# Fitting a helical minibinder to glucosamine 6-phosphate N-acetyltransferase

How does a small protein grip a surface where charged side chains, exposed backbone and nonpolar patches lie side by side? Every polar group it covers gives up water and needs a partner in return, while every nonpolar patch calls for a matching shape. That is the problem posed by the helices and loops of this site on a fungal glucosamine 6-phosphate N-acetyltransferase.

Here is the target: MVNYQCSVDLISEEVQKSLPEGYHVRPLEIEDYAKGHLDCLAQLTTVGEIKKEDYEARFNYLKDRQDTYASIVIERDDSKKVVASGTLIVERKFIHALGLCGHIEDIVVDKNQRGKRLGLYVIETLKQIGKTMGCYKIILDCNDGNIPFYQKCGFEKKENEMVHYF

And here is our starting binder, 86 residues long: NEDEERRSNLSRIFVLQRNAIARARALGDNSEDAKEAARLVEELLRMVEQRAPFDDIDKVRKEFRRLFNRVRDAAAAAESSSDGSR

Predicted structure:
Amino acid sequence: MVNYQCSVDLISEEVQKSLPEGYHVRPLEIEDYAKGHLDCLAQLTTVGEIKKEDYEARFNYLKDRQDTYASIVIERDDSKKVVASGTLIVERKFIHALGLCGHIEDIVVDKNQRGKRLGLYVIETLKQIGKTMGCYKIILDCNDGNIPFYQKCGFEKKENEMVHYF
Amino acid sequence: NEDEERRSNLSRIFVLQRNAIARARALGDNSEDAKEAARLVEELLRMVEQRAPFDDIDKVRKEFRRLFNRVRDAAAAAESSSDGSR
Repeated sequence: MVNYQCSVDLISEEVQKSLPEGYHVRPLEIEDYAKGHLDCLAQLTTVGEIKKEDYEARFNYLKDRQDTYASIVIERDDSKKVVASGTLIVERKFIHALGLCGHIEDIVVDKNQRGKRLGLYVIETLKQIGKTMGCYKIILDCNDGNIPFYQKCGFEKKENEMVHYF
Repeated sequence: NEDEERRSNLSRIFVLQRNAIARARALGDNSEDAKEAARLVEELLRMVEQRAPFDDIDKVRKEFRRLFNRVRDAAAAAESSSDGSR
């Protein structure tokens, strides 16, 4: 029995069928520690060294809060490895009649899978999950170089990210 | 077990969707789509509680998803015409 972070019922058949042959999209699973999940994320930013037990504790934290966190991956069928990843965080608000706002975070596609449009499928999956969960909008931040990609995904440029490091 | 975990997950999803429909109606959606979506999500919640066969739940869910998506599309159109920044 696969230990998924969130429900497979969040992922539509339509999105699954749209992926290229040899790939499938699914929720993050606890065994992804051994399937290259962190190696894939390391192509995005600093990951550091994470012990298995600490990875599993974080996984279980997210699983216990799956009405807030939905992490998904694309697995390559022949290697059984994670080759793309993305996360939806659902913000509960008082505005918009106690509305829900989805945040897309930590989008990465393995550099050796370029040209397969996997980034598009990660985003479409997260958009569909956000819609299914009842979010009134879904937002993200990206650097300038990625703006055209997200515009092709149906996003529009709106505001700016401000950061303060600790 | 696997079946009870799936029932729990489906219930969680349907509660979120019931709340989203209620929110749309509170914001002025009086459409027949919203009314029928509200009816179907209650039926789906009852089916999960009564442990209806998953094939039966999936059939009703397919019809519900179509209506729910139309309710969400209508809400999105209203929001994009009035929503500023935030």

Every structure and binding outcome we discuss comes from prediction, and none has been measured. Each variant is built on the best design so far, which we call the template. Target residues are labelled as such, and all others belong to the binder.

## Variant 1

Seemingly, the R6->N/L27->D/D83->S variant's predicted affinity is far lower than that of our first template, the starting design. In the template's helix 1, R6 forms a salt bridge with target D9 and L27 rests against target A97, while loop residue D83 only grazes the target. The variant cannot be placed reliably, so we can only suspect the loss of a charge pair or a nonpolar contact.

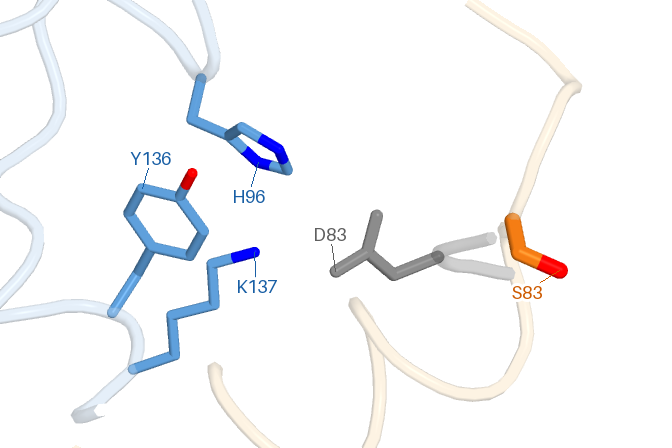
D83->S, overlaid on the template's pose, with the old side chain gray, the new one orange, and target H96, Y136 and K137 blue. Each close-up shows one of several predicted models, with close polar atoms joined by dashes; the text goes by what most predictions agree on, which may be fewer bonds.

## Variant 2

When introduced into this binder, E2->D/L27->K/F68->L greatly impairs modelled binding. Position 2 still touches target M1, and K27 trades target A97 for a hydrogen bond to target H96. On helix 3, however, L68 loses the phenylalanine's contact with target T132, and N69 leaves target K131. A loosened helix 3 may outweigh the new hydrogen bond.

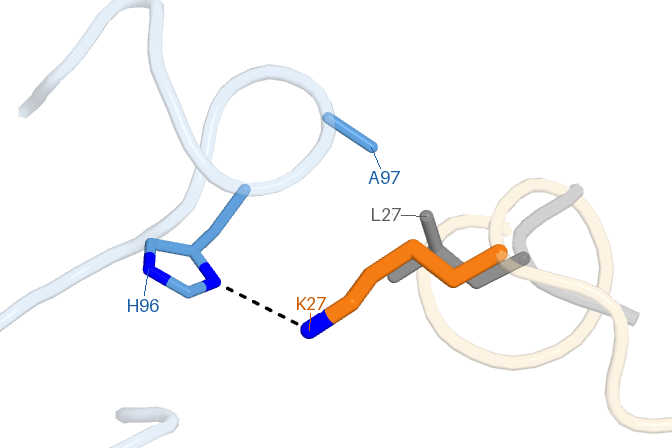
L27->K beside target H96 and A97.

## Variant 3

The R6->F/L10->I/R23->Q variant is expected to bind far more weakly than the template. R6 and L10 both ordinarily meet target D9, while R23, farther along helix 1, touches target A97 and hydrogen-bonds to the backbone of target G134. No dependable pose emerges. Phenylalanine cannot replace a salt bridge, though we cannot single it out here.

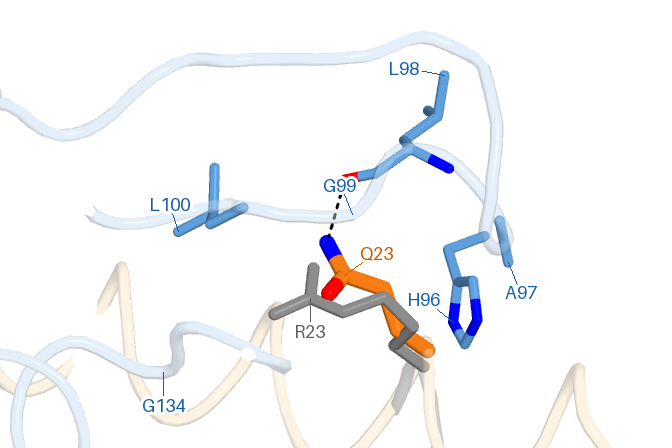
R23->Q near target A97, L98 and G134.

## Variant 4

For L16->M/N69->F/A75->Y, computed affinity is higher than the template's. On helix 1, the flexible M16 keeps target M133 and also reaches target D67. On helix 3, F69 lies against target K131, as the asparagine does. Where alanine makes no lasting contact, Y75 hydrogen-bonds to target H96 and leans on target Y136.

Elsewhere, E79 gives up its hydrogen bond to target H96, L27 gains contact with that histidine, and R65 bonds to target Q128. Broader coverage plausibly explains the gain, and all three substitutions pass into the template.

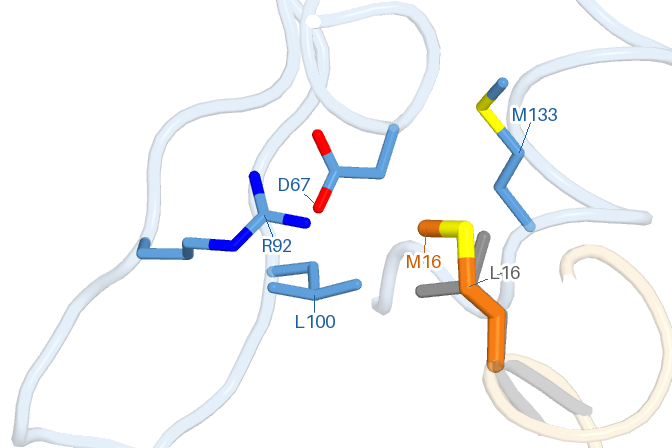
L16->M among target D67, R92, L100 and M133.

## Variant 5

Introducing L10->T/L27->M/R61->Y impairs predicted binding. M27 preserves the leucine's contacts, which directs our attention to target D9. R61, on helix 3, holds both its carboxylate and its backbone, and tyrosine holds neither. T10 scarcely reaches that aspartate, and R6 and I13 no longer nestle against it. The whole cluster appears to loosen.

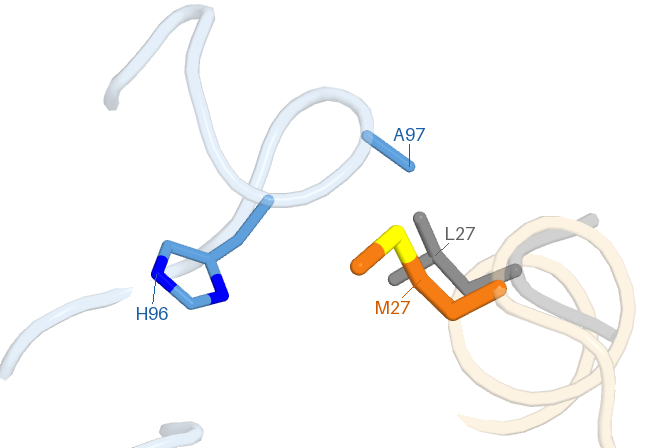
L27->M beside target H96 and A97.

## Variant 6

We expect L10->K/I13->L/R23->N to give much weaker binding than the template. In the template, L10 and I13 sit against target D9, with I13 also touching target L10, while R23 spans target A97, L98, L100 and G134. Both patches are altered at once, and without a trustworthy pose we cannot separate the effects.

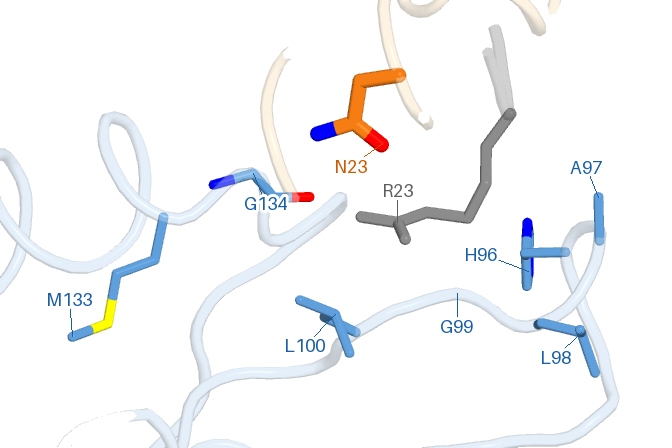
R23->N, overlaid on the template's pose, near target A97, L98 and G134.

## Variant 7

The R12->F/R65->Q variant's modelled affinity falls far below the template's. F12, on helix 1, lies against target Q66 and D67 but loses the arginine's hydrogen bond to the former. On helix 3, the shorter Q65 loses the bond to target Q128. M16 also slips off target D67, and new contacts from R72 and S85 apparently do not compensate.

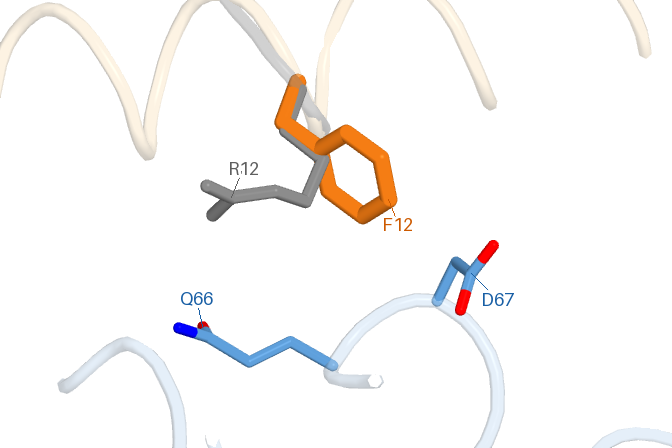
R12->F beside target Q66 and D67.

## Variant 8

In this binder, R6->Y/R65->L/R72->Y severely impairs predicted binding. These arginines supply, respectively, a salt bridge to target D9, a hydrogen bond to target Q128, and bonds to the backbone of target G134 and C135. The variant's position is uncertain, but removing so much charge and hydrogen bonding together is a plausible cause.

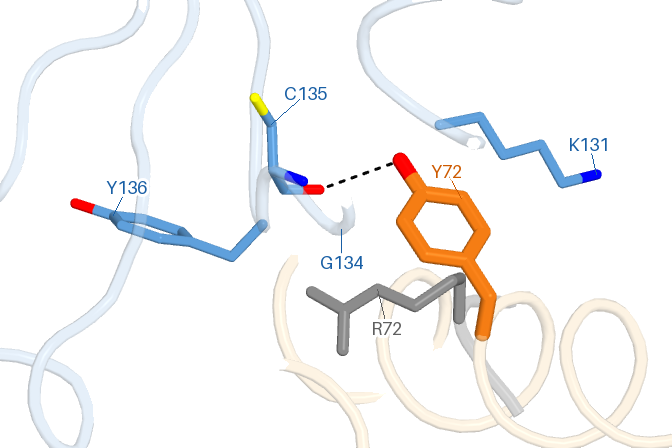
R72->Y near target K131, G134, C135 and Y136.

## Variant 9

The L27->I/E79->P variant is expected to bind about on par with the template. I27 retains target A97 but releases target H96, and P79, on helix 3, also loses touch with that histidine. These contacts seem dispensable here, and even proline, usually awkward in a helix, is tolerated. We keep the template.

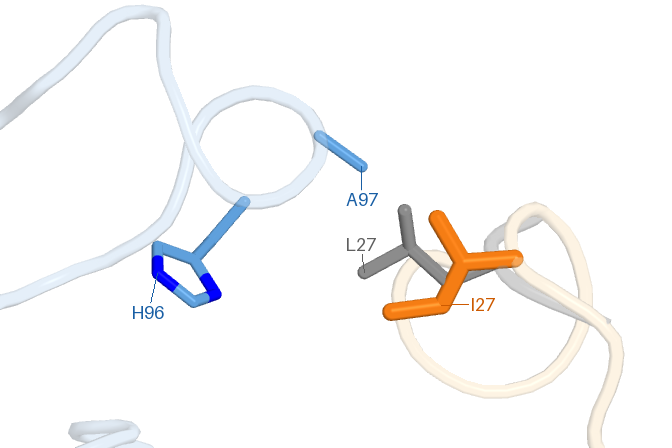
L27->I beside target H96 and A97.

## Variant 10

With E2->R/E5->P/R23->Q, computed affinity is about the same, and the template stays. R2 still touches target M1, while P5 forfeits the salt bridge to target K63, suggesting that the start of helix 1 contributes little. Q23 keeps target A97 and moves its backbone hydrogen bond from target G134 to target H96. Its tolerance here points toward positions 6 and 10 as the trouble in variant 3.

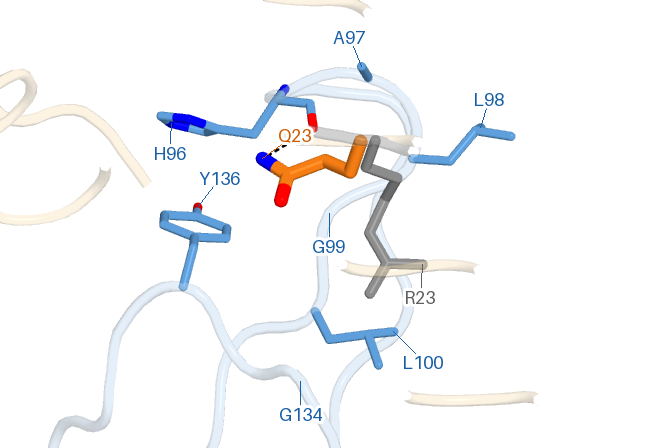
R23->Q near target H96, A97 and G134.

## Variant 11

Introducing E5->D/R12->L/I13->K sharply impairs modelled binding. In the template, E5 pairs with target K63, R12 bonds to target Q66, and I13 fits against target D9 and L10. Putting a charged lysine against that target leucine could be costly, but with no reliable pose this remains conjecture.

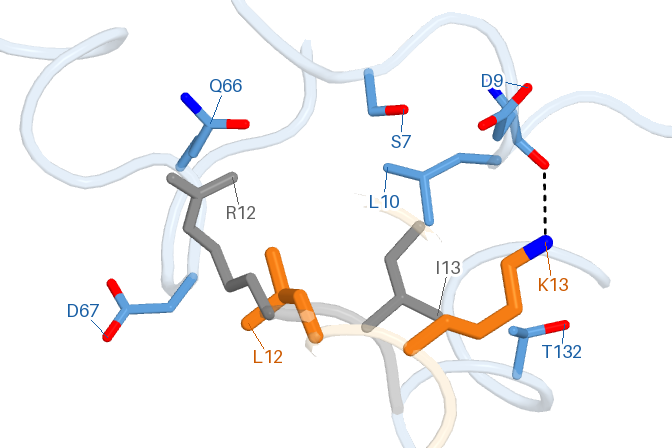
I13->K and R12->L near target D9, L10, Q66 and D67.

## Variant 12

The L10->V/M16->Y variant is predicted to bind far more weakly than the template. Y16 keeps the methionine's partners and adds a hydrogen bond to target D67. Yet V10 hardly reaches target D9, and the salt bridges from R6 to target D9 and from E5 to target K63 disappear. The bulkier ring, the shorter valine, or both may unseat helix 1.

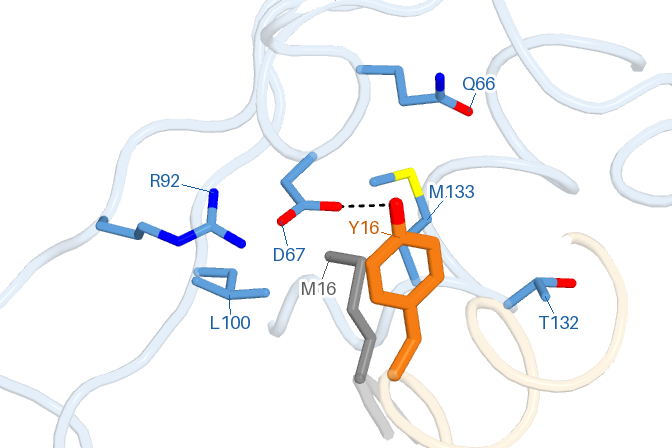
M16->Y among target D67, R92, L100 and M133.

## Variant 13

Seemingly, the M16->F/R65->S/Y75->Q variant's computed affinity is much lower than the template's. F16 extends its contacts to target R92 and L100. On helix 3, though, S65 loses target Q128, and Q75 loses target H96 and Y136. Those losses may dominate, or the ring at 16 may fit poorly despite touching more.

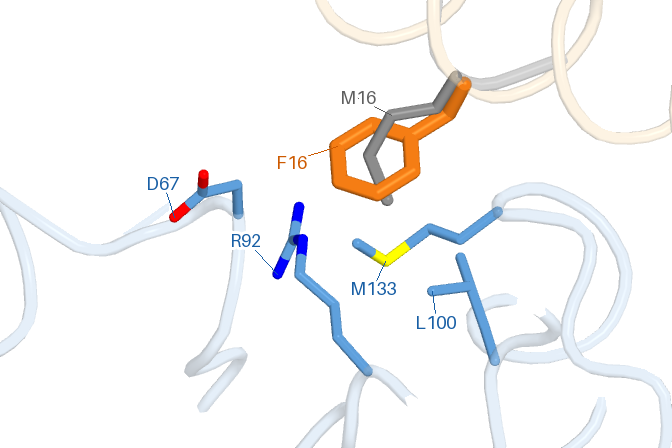
M16->F among target D67, R92, L100 and M133.

## Variant 14

When introduced into this binder, D3->A/R23->N/R72->M improves predicted binding. Position 3 makes no lasting contact either way. The compact N23 gives up the arginine's bond to target G134 and instead hydrogen-bonds to the backbone of target A97 and L98. An amide, being both donor and acceptor, plausibly suits this loop.

M72 surrenders the arginine's backbone bonds and lies against target K131 and G134. Nearby, Y75 shifts its hydrogen bond to the backbone of target H96, and E79 bonds to that histidine and touches target Y136. All three substitutions join the template. Since N23 also appears in variant 6, positions 10 and 13 look the likelier culprits there.

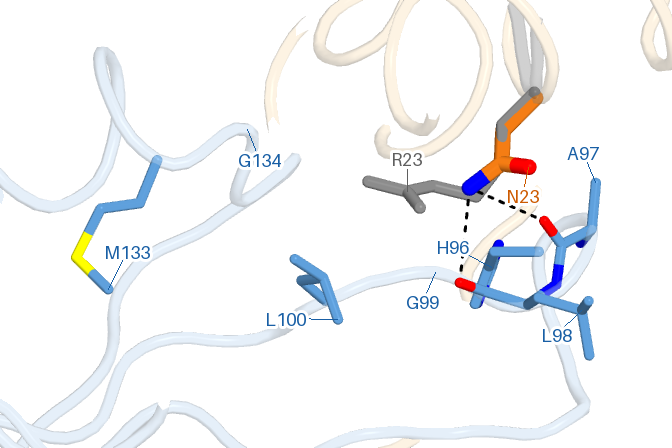
R23->N near target A97, L98 and G134.

## Variant 15

We expect L10->V/R61->Y/A76->K to give weaker binding than the template. V10 maintains contact with target D9, and position 76 only brushes target Y136 before and after. Y61, however, loses the arginine's salt bridge and backbone bond to target D9, and I13 also leaves that aspartate. This echoes variant 5 and suggests that R61 matters.

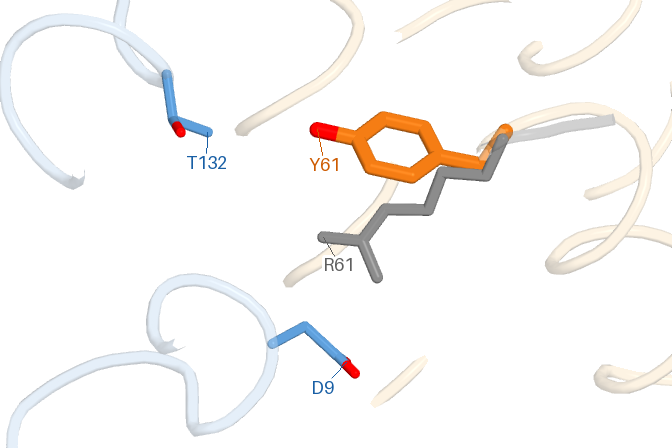
R61->Y near target D9 and T132.

## Variant 16

For E5->W/A20->T, modelled affinity is far lower than the template's. W5 merely skims target Y4, C6, S7 and K63, but the glutamate is hardly engaged in this template either. T20, on helix 1, meets target G134 just as alanine does. I13 loses target D9, yet the contacts do not really explain so large a drop.

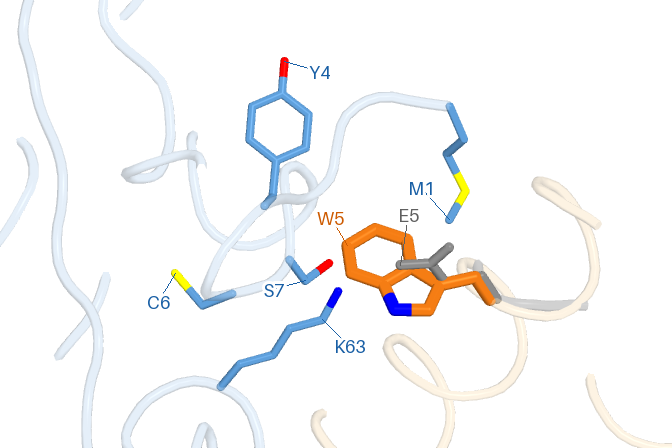
E5->W near target M1, Y4, C6, S7 and K63.

## Variant 17

Introducing R12->L/E79->V improves predicted binding. L12 stays against target Q66 and D67, and V79 against target H96 and Y136, each shedding a hydrogen bond. N23 gains packing against target L98, while D83 and R86 in the tail lose their polar contacts. Compact nonpolar side chains may cover these spots at a lower cost in displaced water. Both substitutions are kept, and the presence of L12 here casts further suspicion on K13 in variant 11.

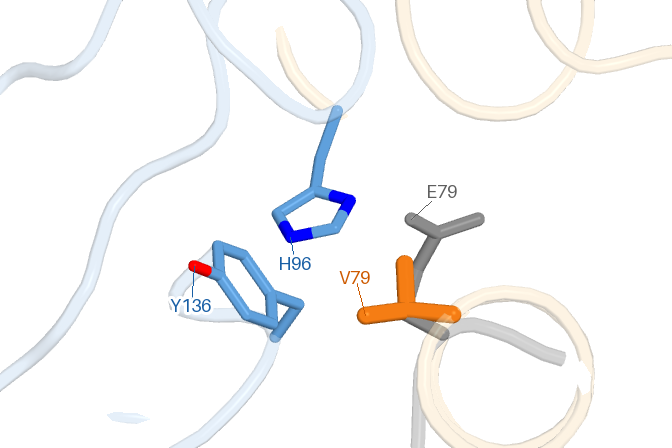
E79->V beside target H96 and Y136.

## What this target asks of a binder

Variant 17 is our best design, predicted to bind far better than the start, with a confidently modelled interface. It carries D3->A/R12->L/L16->M/R23->N/N69->F/R72->M/A75->Y/E79->V.

Here is its sequence: NEAEERRSNLSLIFVMQRNAIANARALGDNSEDAKEAARLVEELLRMVEQRAPFDDIDKVRKEFRRLFFRVMDAYAAAVSSSDGSR

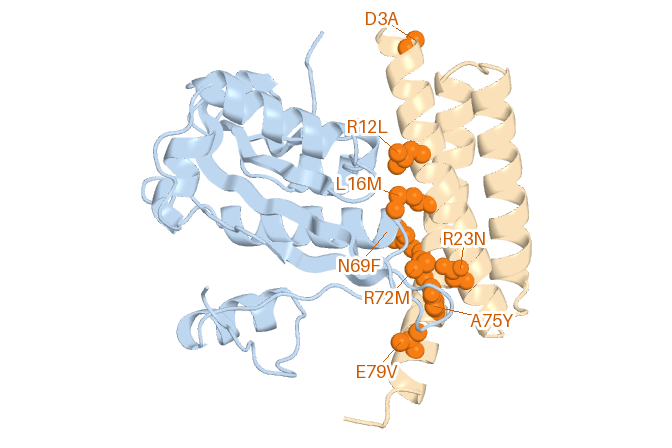
The final complex, with the target pale blue, the binder pale orange, and side chains that differ from the start as orange spheres.

Because substitutions always arrive in groups, each positional preference is an inference. The predictions favor surrounding target D9 with positive charge from R6 and R61 and aliphatic packing from L10 and I13. Every variant that alters this cluster fares worse.

Along the target helix from Q128 to M133, they favor a flexible methionine at 16, a long hydrogen-bond donor at 65, phenylalanines at 68 and 69, and methionine at 72, with the unvaried D73 pairing with target K131. Around the target loops bearing H96 and Y136, they favor a short amide at 23, tyrosine at 75 and a small nonpolar residue at 79. Leucine suits position 12, at least alongside V79.

They disfavor tyrosine at 61, aromatic rings at 12 or 16, charge at 13 or 27, and shorter side chains at 65 or 68, in the combinations tried. Above all, they favor preserving the cluster around target D9 over adding a contact somewhere else.